Substitutions in a minibinder against a DUF6686 family protein

The site on this Cytophagales DUF6686 family protein poses a mixed chemical problem. Its largely helical surface sets methionine, valine, isoleucine and leucine among charged and amide side chains, so a binder has to cover nonpolar surface without stranding polar groups. Everything said here about structure or binding comes from calculation, and none of it from experiment.

Target sequence: MSNSLQLIEQNDFAYSAQCQKTSHLQMSFGNVSLMMTPKEFSLLKKHVQDTLINIKDIRCPHCRDIFIKTSVTNMSFLFSYDELCHMHDIMVNTLTMLEVQSILDKKE

Starting binder, 87 residues: SAEERAEEVVREVKEKYPSLSKSEKIEAFRIAFLRTFPREAREALEEIFELVEKDPDAALAKLEELQKENPGYRRHLALFKAFVRSN

Structure prediction before any mutation:
């Protein structure tokens, strides 16, 4: 089970991994672990990206005051600006690397 | 920093496929970036990719113009800058 997950990216806040058998993506931060299809991961990344783009004034970048809604009714994640930036960075790098590797695997 | 991590990511991918040509790796990065970037940036990104091998400095200049026109995309562009500089 654990040997089927391949670590892809990590930083001080979060990490990402992929299950080689199902291609599902895991993203973990704090005491949270999300297992998502690649499509769900891409949608969450876009949501995070749109949230960051709309933040115009960063008065307290370490204060947890940014809500990211989940698919579960009445549940949201609460991030600081810095944490959300780290999360976005992991997600962008993960998706880009997976796309590059998918393309290169086909040419090999 | 975000720039340092982006450079590391590009290097790791290039090292995983040593038998593939520079052009094949550039094409893979081109496709991947076009799929992950917003639609409105697509034409500018394609122009930059046509310059990456021939004139990397011109490619970087156009990328910096894109960044100035789209300041909300600054983080998305760090990986792209690292890719352009690595060629």

The binder approaches with helices 1, 2 and 5 and nearby loops. Each step is compared with the reference, the best design up to that point. Residues belong to the binder unless marked as the target's.

1. Should K16N be adopted, the target is predicted to be held far more weakly. K16, in helix 1, only grazes target Q101 and E108, yet with the shorter, neutral asparagine no reliable complex emerges. Such light contacts do not explain so large a loss.

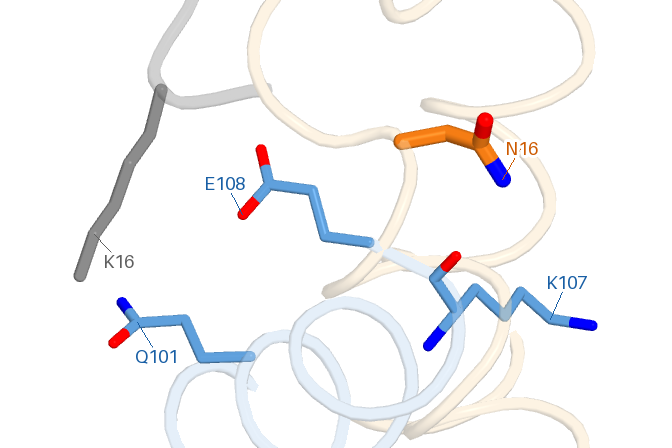
K16N near target Q101, K107 and E108, with the old side chain gray, the new one orange and target residues blue. In every panel, a dashed line is a polar contact in that particular model; the description keeps to bonds found in a majority of the models.

2. The V13A/Y17N/E24Q variant is expected to bind far more weakly than the reference, and its placement is uncertain. In the reference, V13 covers target M97 and E24 meets target K107. The loop residue Y17 lies on target L104, D105 and E108, hydrogen bonding to D105 and the Q101 backbone. Smaller side chains probably give up much of this, though the substitutions cannot be separated.

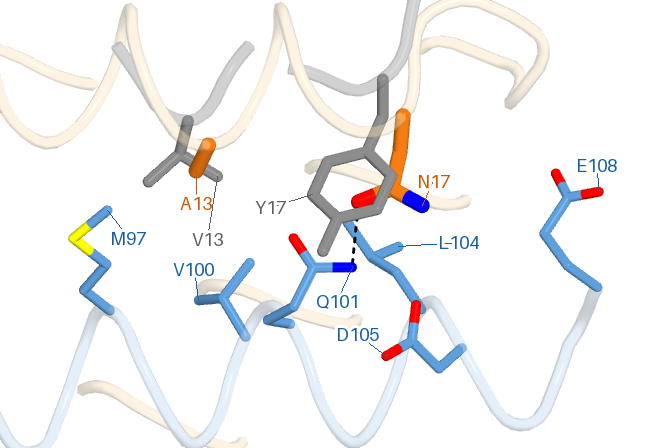
Y17N and V13A beside target M97, Q101, L104 and D105.

3. Re: V9I/A32W/P38L/H76T, the model has the binder gripping far more loosely, with no settled pose. V9 originally rests on target M97 and A32 on target E99 and V100, while P38 and H76 make only glancing contacts. Tryptophan may overfill the space at 32, but it is one of four changes.

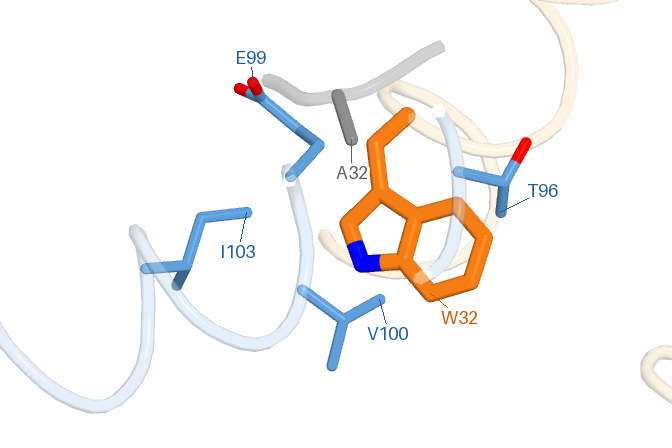
A32W facing target T96, E99, V100 and I103.

4. With A32N, the binder is predicted to hold the target far less firmly, and no dependable arrangement is found. This isolates position 32 in helix 2. Alanine's methyl sits against target E99 and V100, and the likely reading is that a larger side chain has no room there.

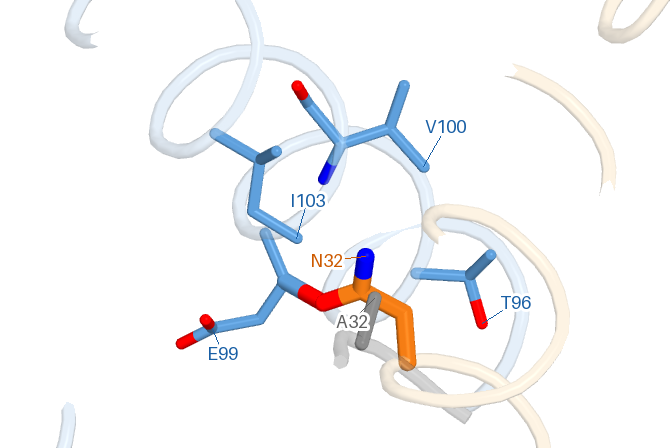
A32N facing target T96, E99, V100 and I103.

5. Y17M appears to impair modelled binding severely, leaving the docking unresolved. Methionine is nonpolar enough for target L104, but cannot reproduce tyrosine's hydrogen bonds to target D105 and the Q101 backbone. Like asparagine in step 2, it also lacks the ring, so both ring and hydroxyl may matter.

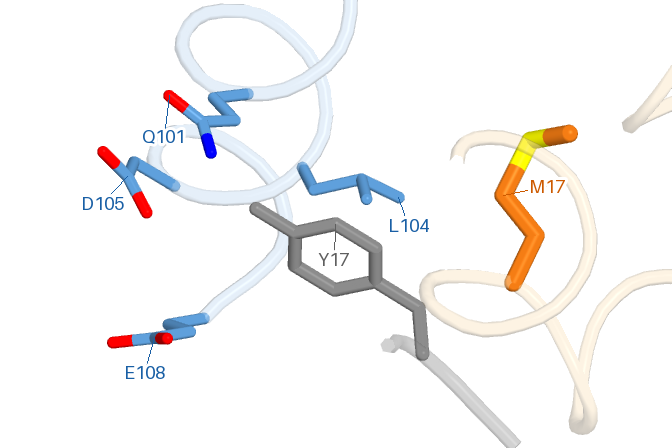
Y17M among target Q101, L104, D105 and E108.

6. Should A28M be adopted, the computed hold becomes far weaker, with no credible pose. A28 lies against target I103 and L104, one helical turn from A32. Methionine suits those neighbors chemically, so its length is the probable obstacle.

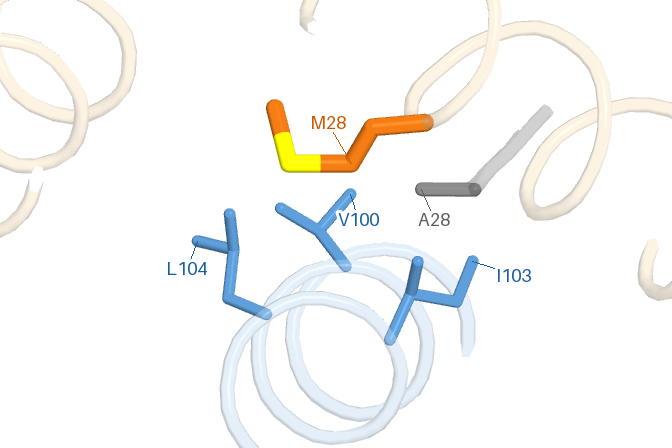
A28M opposite target V100, I103 and L104.

7. The K16L/F29M/F33Y/R75P variant is expected to bind more weakly than the reference. L16 stays marginal and Y33 keeps the contact with target T96, but M29 only brushes target V100, which phenylalanine covered. P75 retains target D89 and loses C85, and proline may strain helix 5. No single cause is isolated.

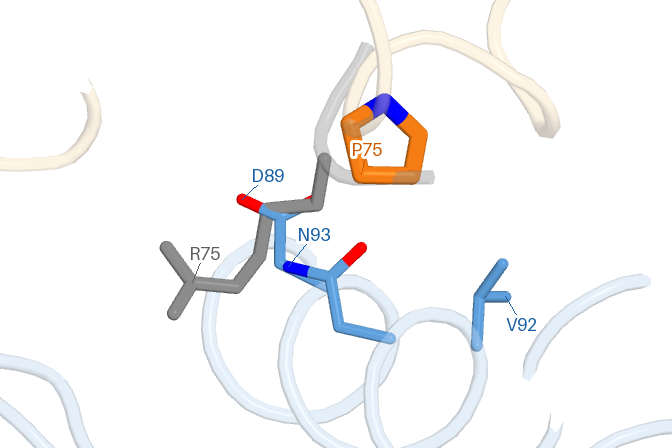
R75P near target D89, V92 and N93.

8. Re: H76A, the prediction is a tighter hold on the target. Histidine only skims target H88 and V92, whereas alanine rests on target T96. The G72 backbone gains a hydrogen bond to target H88, and Y73 meets that histidine and hydrogen bonds to target Q49, although V13 loses target M97. Removing the ring plausibly lets helix 5 and the preceding loop settle closer. This becomes the reference.

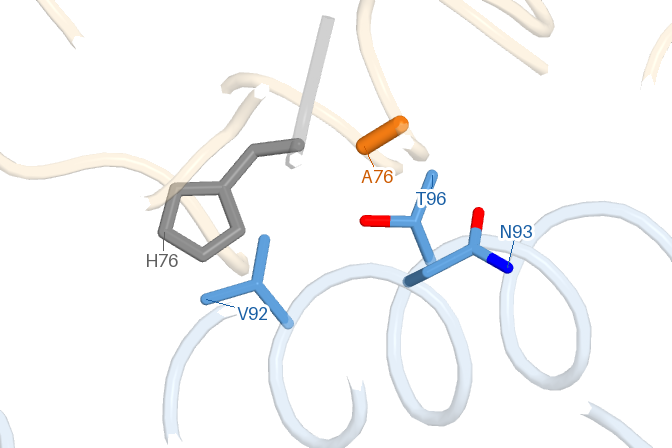
H76A beside target V92, N93 and T96.

9. With E24K/E27K/A32L, the binder is modelled as holding far less firmly and cannot be placed with confidence. Both glutamates lie loosely near target K107, where lysines could be repelled. Leucine also enlarges position 32 against target E99 and V100, so charge, crowding or both may be responsible.

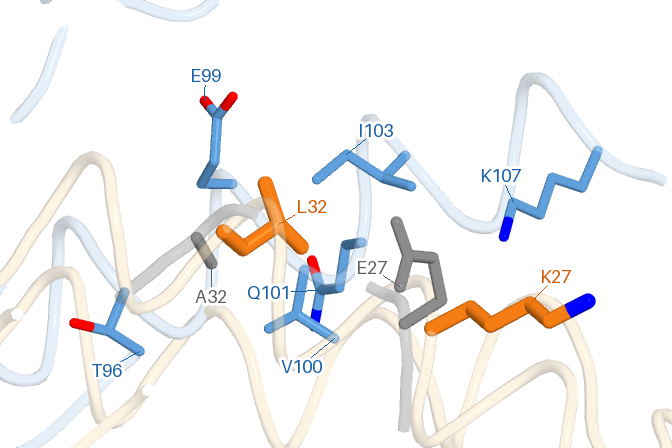
A32L and E27K near target E99, V100, I103 and K107.

10. V9S/T36I/R75S/A76N appears to improve predicted binding. S9 keeps target M97 and adds a hydrogen bond to target E9. I36 retains the backbone hydrogen bond to target K45 and extends nonpolar contact from target V92 to L95. N76 meets target D89 and hydrogen bonds to it through the backbone. The gain comes although S75 surrenders arginine's salt bridges to target E9 and D89, and R5 loses its own to E9. Credit cannot be divided, and all four carry forward.

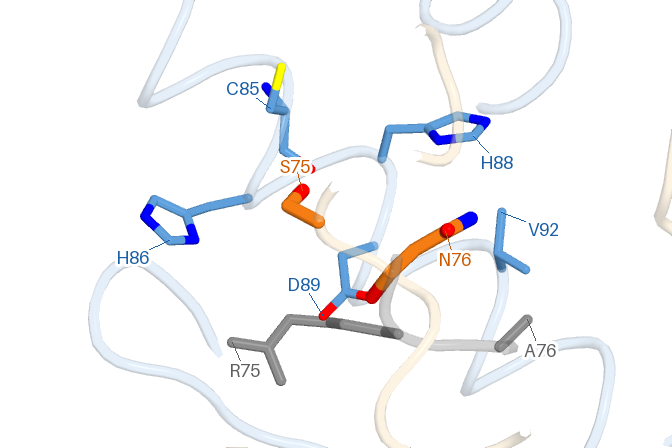
R75S and A76N near target H86, H88, D89 and V92.

11. Should K16V/R35K/Y73M be adopted, the target is expected to be held more tightly. V16 remains peripheral, and K35 preserves the salt bridge to target E99. M73 trades tyrosine's contacts with target H88 and V92 for a light touch on Q49. The gains lie elsewhere, perhaps through a small readjustment: R5 meets target N11 and pairs with D12, and V13 recovers target M97. This is the new reference.

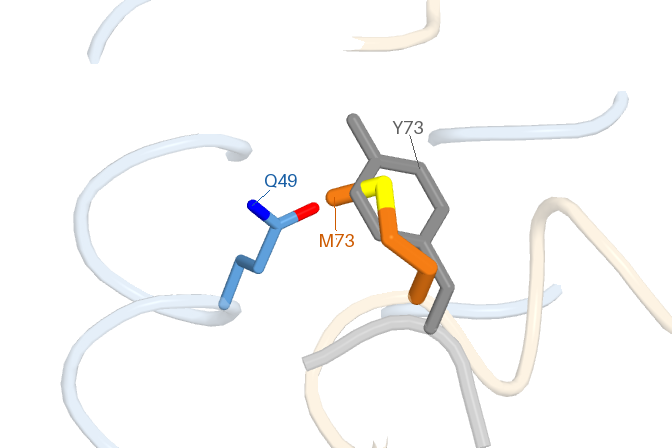
Y73M beside target Q49.

12. The E24Q/I31F/I36H/S75W variant is computed to bind on par with the reference, in a shifted pose. Q24 stays marginal, F31 adds target E99 to its contact with I103, and H36 hydrogen bonds to target K45. W75 exchanges serine's hydrogen bonds to target H88 and D89 for backbone bonds to D89 and N93, while R5 loses target D12. Gains and losses seem to cancel, and the reference stays.

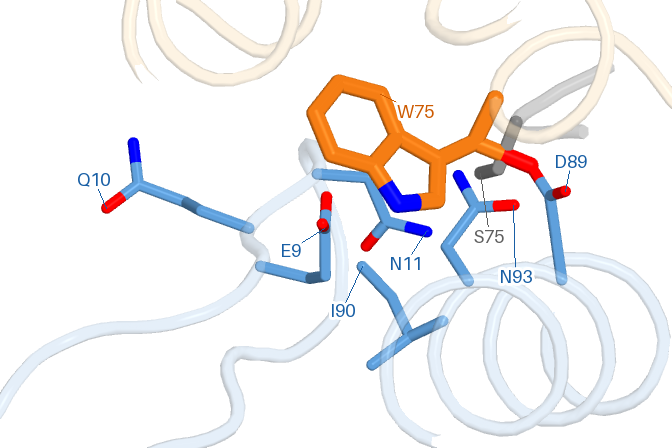
S75W near target N11, D89, I90 and N93.

13. Re: F29V, the binder is predicted to hold the target more loosely. Phenylalanine in helix 2 spans target M97 and V100, whereas valine hardly reaches V100. R5 and S9 also lose their polar links to target D12 and E9. As with methionine in step 7, a smaller side chain seems to leave this nonpolar patch underfilled.

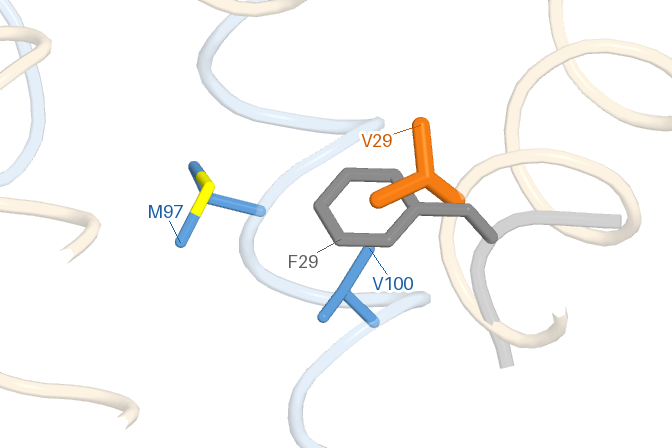
F29V opposite target M97 and V100.

14. With R5I/L20Y/G72A/L79I, the modelled hold is far less firm. I5 cannot form the salt bridge to target D12, and I79 keeps only target T96, where leucine also reaches N93 and M97. New contacts do not compensate: Y20 hydrogen bonds to the target backbone at L104 and E108, and A72 meets target I53. How the loss is shared is unknown.

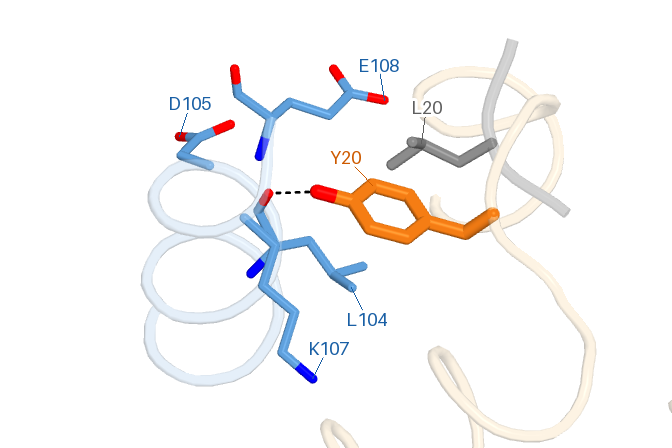
L20Y beside target L104, D105, K107 and E108.

15. M73Y appears to impair computed binding. The restored tyrosine finds no lasting partner, whereas methionine lightly touches target Q49. R5 loses target D12 and V13 loses target M97, undoing gains from step 11. This suggests that methionine in this loop helps indirectly, through how the binder sits.

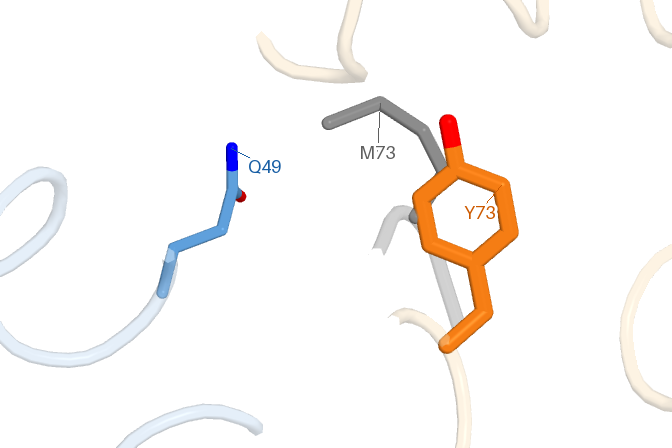
M73Y beside target Q49.

16. Should A2L/E12R/F80Y be adopted, the predicted hold weakens. L2 gains contact with target D89, R12 just reaches target I8 and E9, and position 80 has no steady partner before or after. Elsewhere, V13 loses target Q101 and S75 its hydrogen bond to target H88.

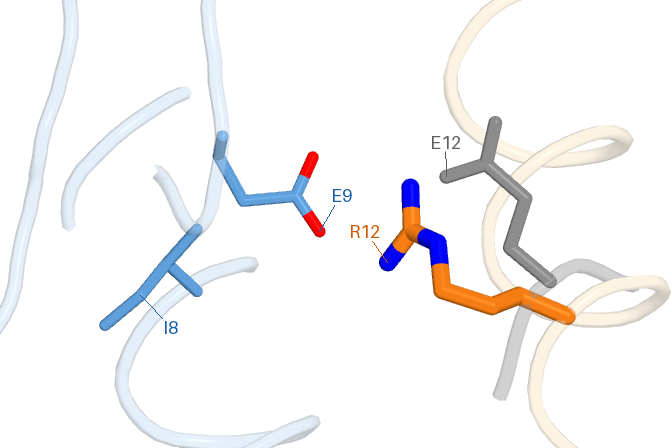
E12R near target I8 and E9.

17. The E12R variant is expected to bind more weakly than the reference. Neither side chain keeps a target contact, yet the two losses of step 16 recur, and V13 also leaves target M97. The charge reversal suffices to do harm, possibly by disturbing helix 1, but direct contacts offer no explanation.

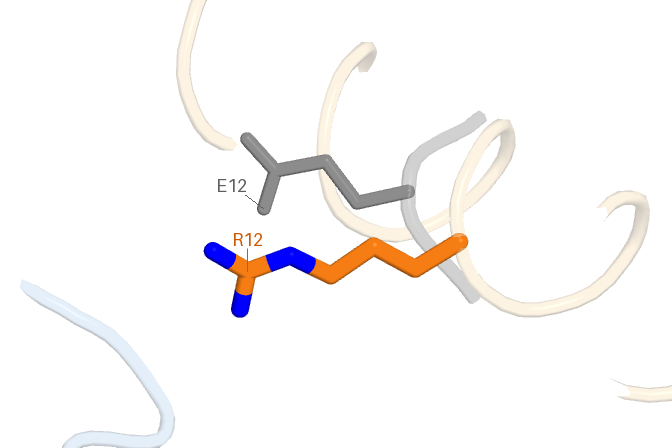
E12R, with no target residue close enough to be drawn.

18. Re: R5K/F29V/K35S/G72Q, the model gives a far looser hold and a different pose. K5 and S35 lose the salt bridges to target D12 and E99, V29 keeps target V100 but not M97, and Q72 finds no partner. F29V is already unfavorable alone, and the missing charge pairs may deepen the loss.

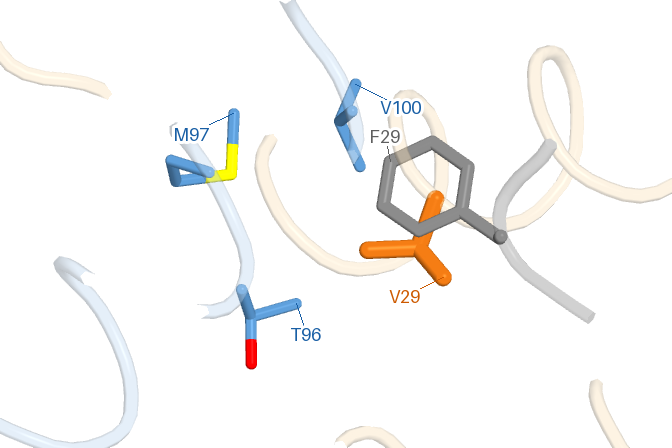
F29V near target T96, M97 and V100.

The best design is the reference from step 11, carrying V9S/K16V/R35K/T36I/Y73M/R75S/H76N relative to the start. It is predicted to bind far better than the starting binder, with a confidently modelled interface.

Final binder: SAEERAEESVREVKEVYPSLSKSEKIEAFRIAFLKIFPREAREALEEIFELVEKDPDAALAKLEELQKENPGMRSNLALFKAFVRSN

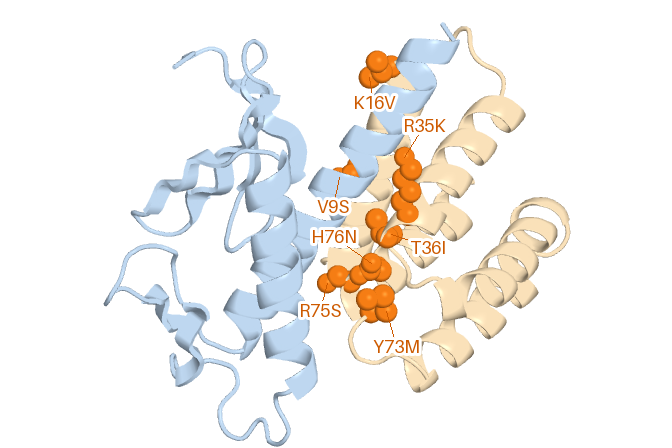
The final complex, with the target pale blue, the binder pale orange and side chains that differ from the start as orange spheres.

The predictions favor close, size-matched coverage of the target helix from T96 to L104. Alanines at 28 and 32 face target I103, L104 and E99, phenylalanine at 29 covers target M97 and V100, and tyrosine at 17 combines packing on target L104 with hydrogen bonds to D105 and the Q101 backbone. V13, L20, I31, F33 and L79 complete this surface, though none is tested alone.

Around it, the favored design pairs R5 with target D12 and K35 with target E99, and uses serines at 9 and 75 to hydrogen bond to target E9, H88 and D89. These assignments rest on grouped substitutions. Position 76 does better with alanine than histidine and ends as asparagine against target V92, while 73 prefers methionine to tyrosine in the final setting.

The predictions argue against enlarging 28 or 32, shrinking 29 and replacing Y17. They also disfavor K16N and E12R, so a position with little or no target contact is not necessarily free to change.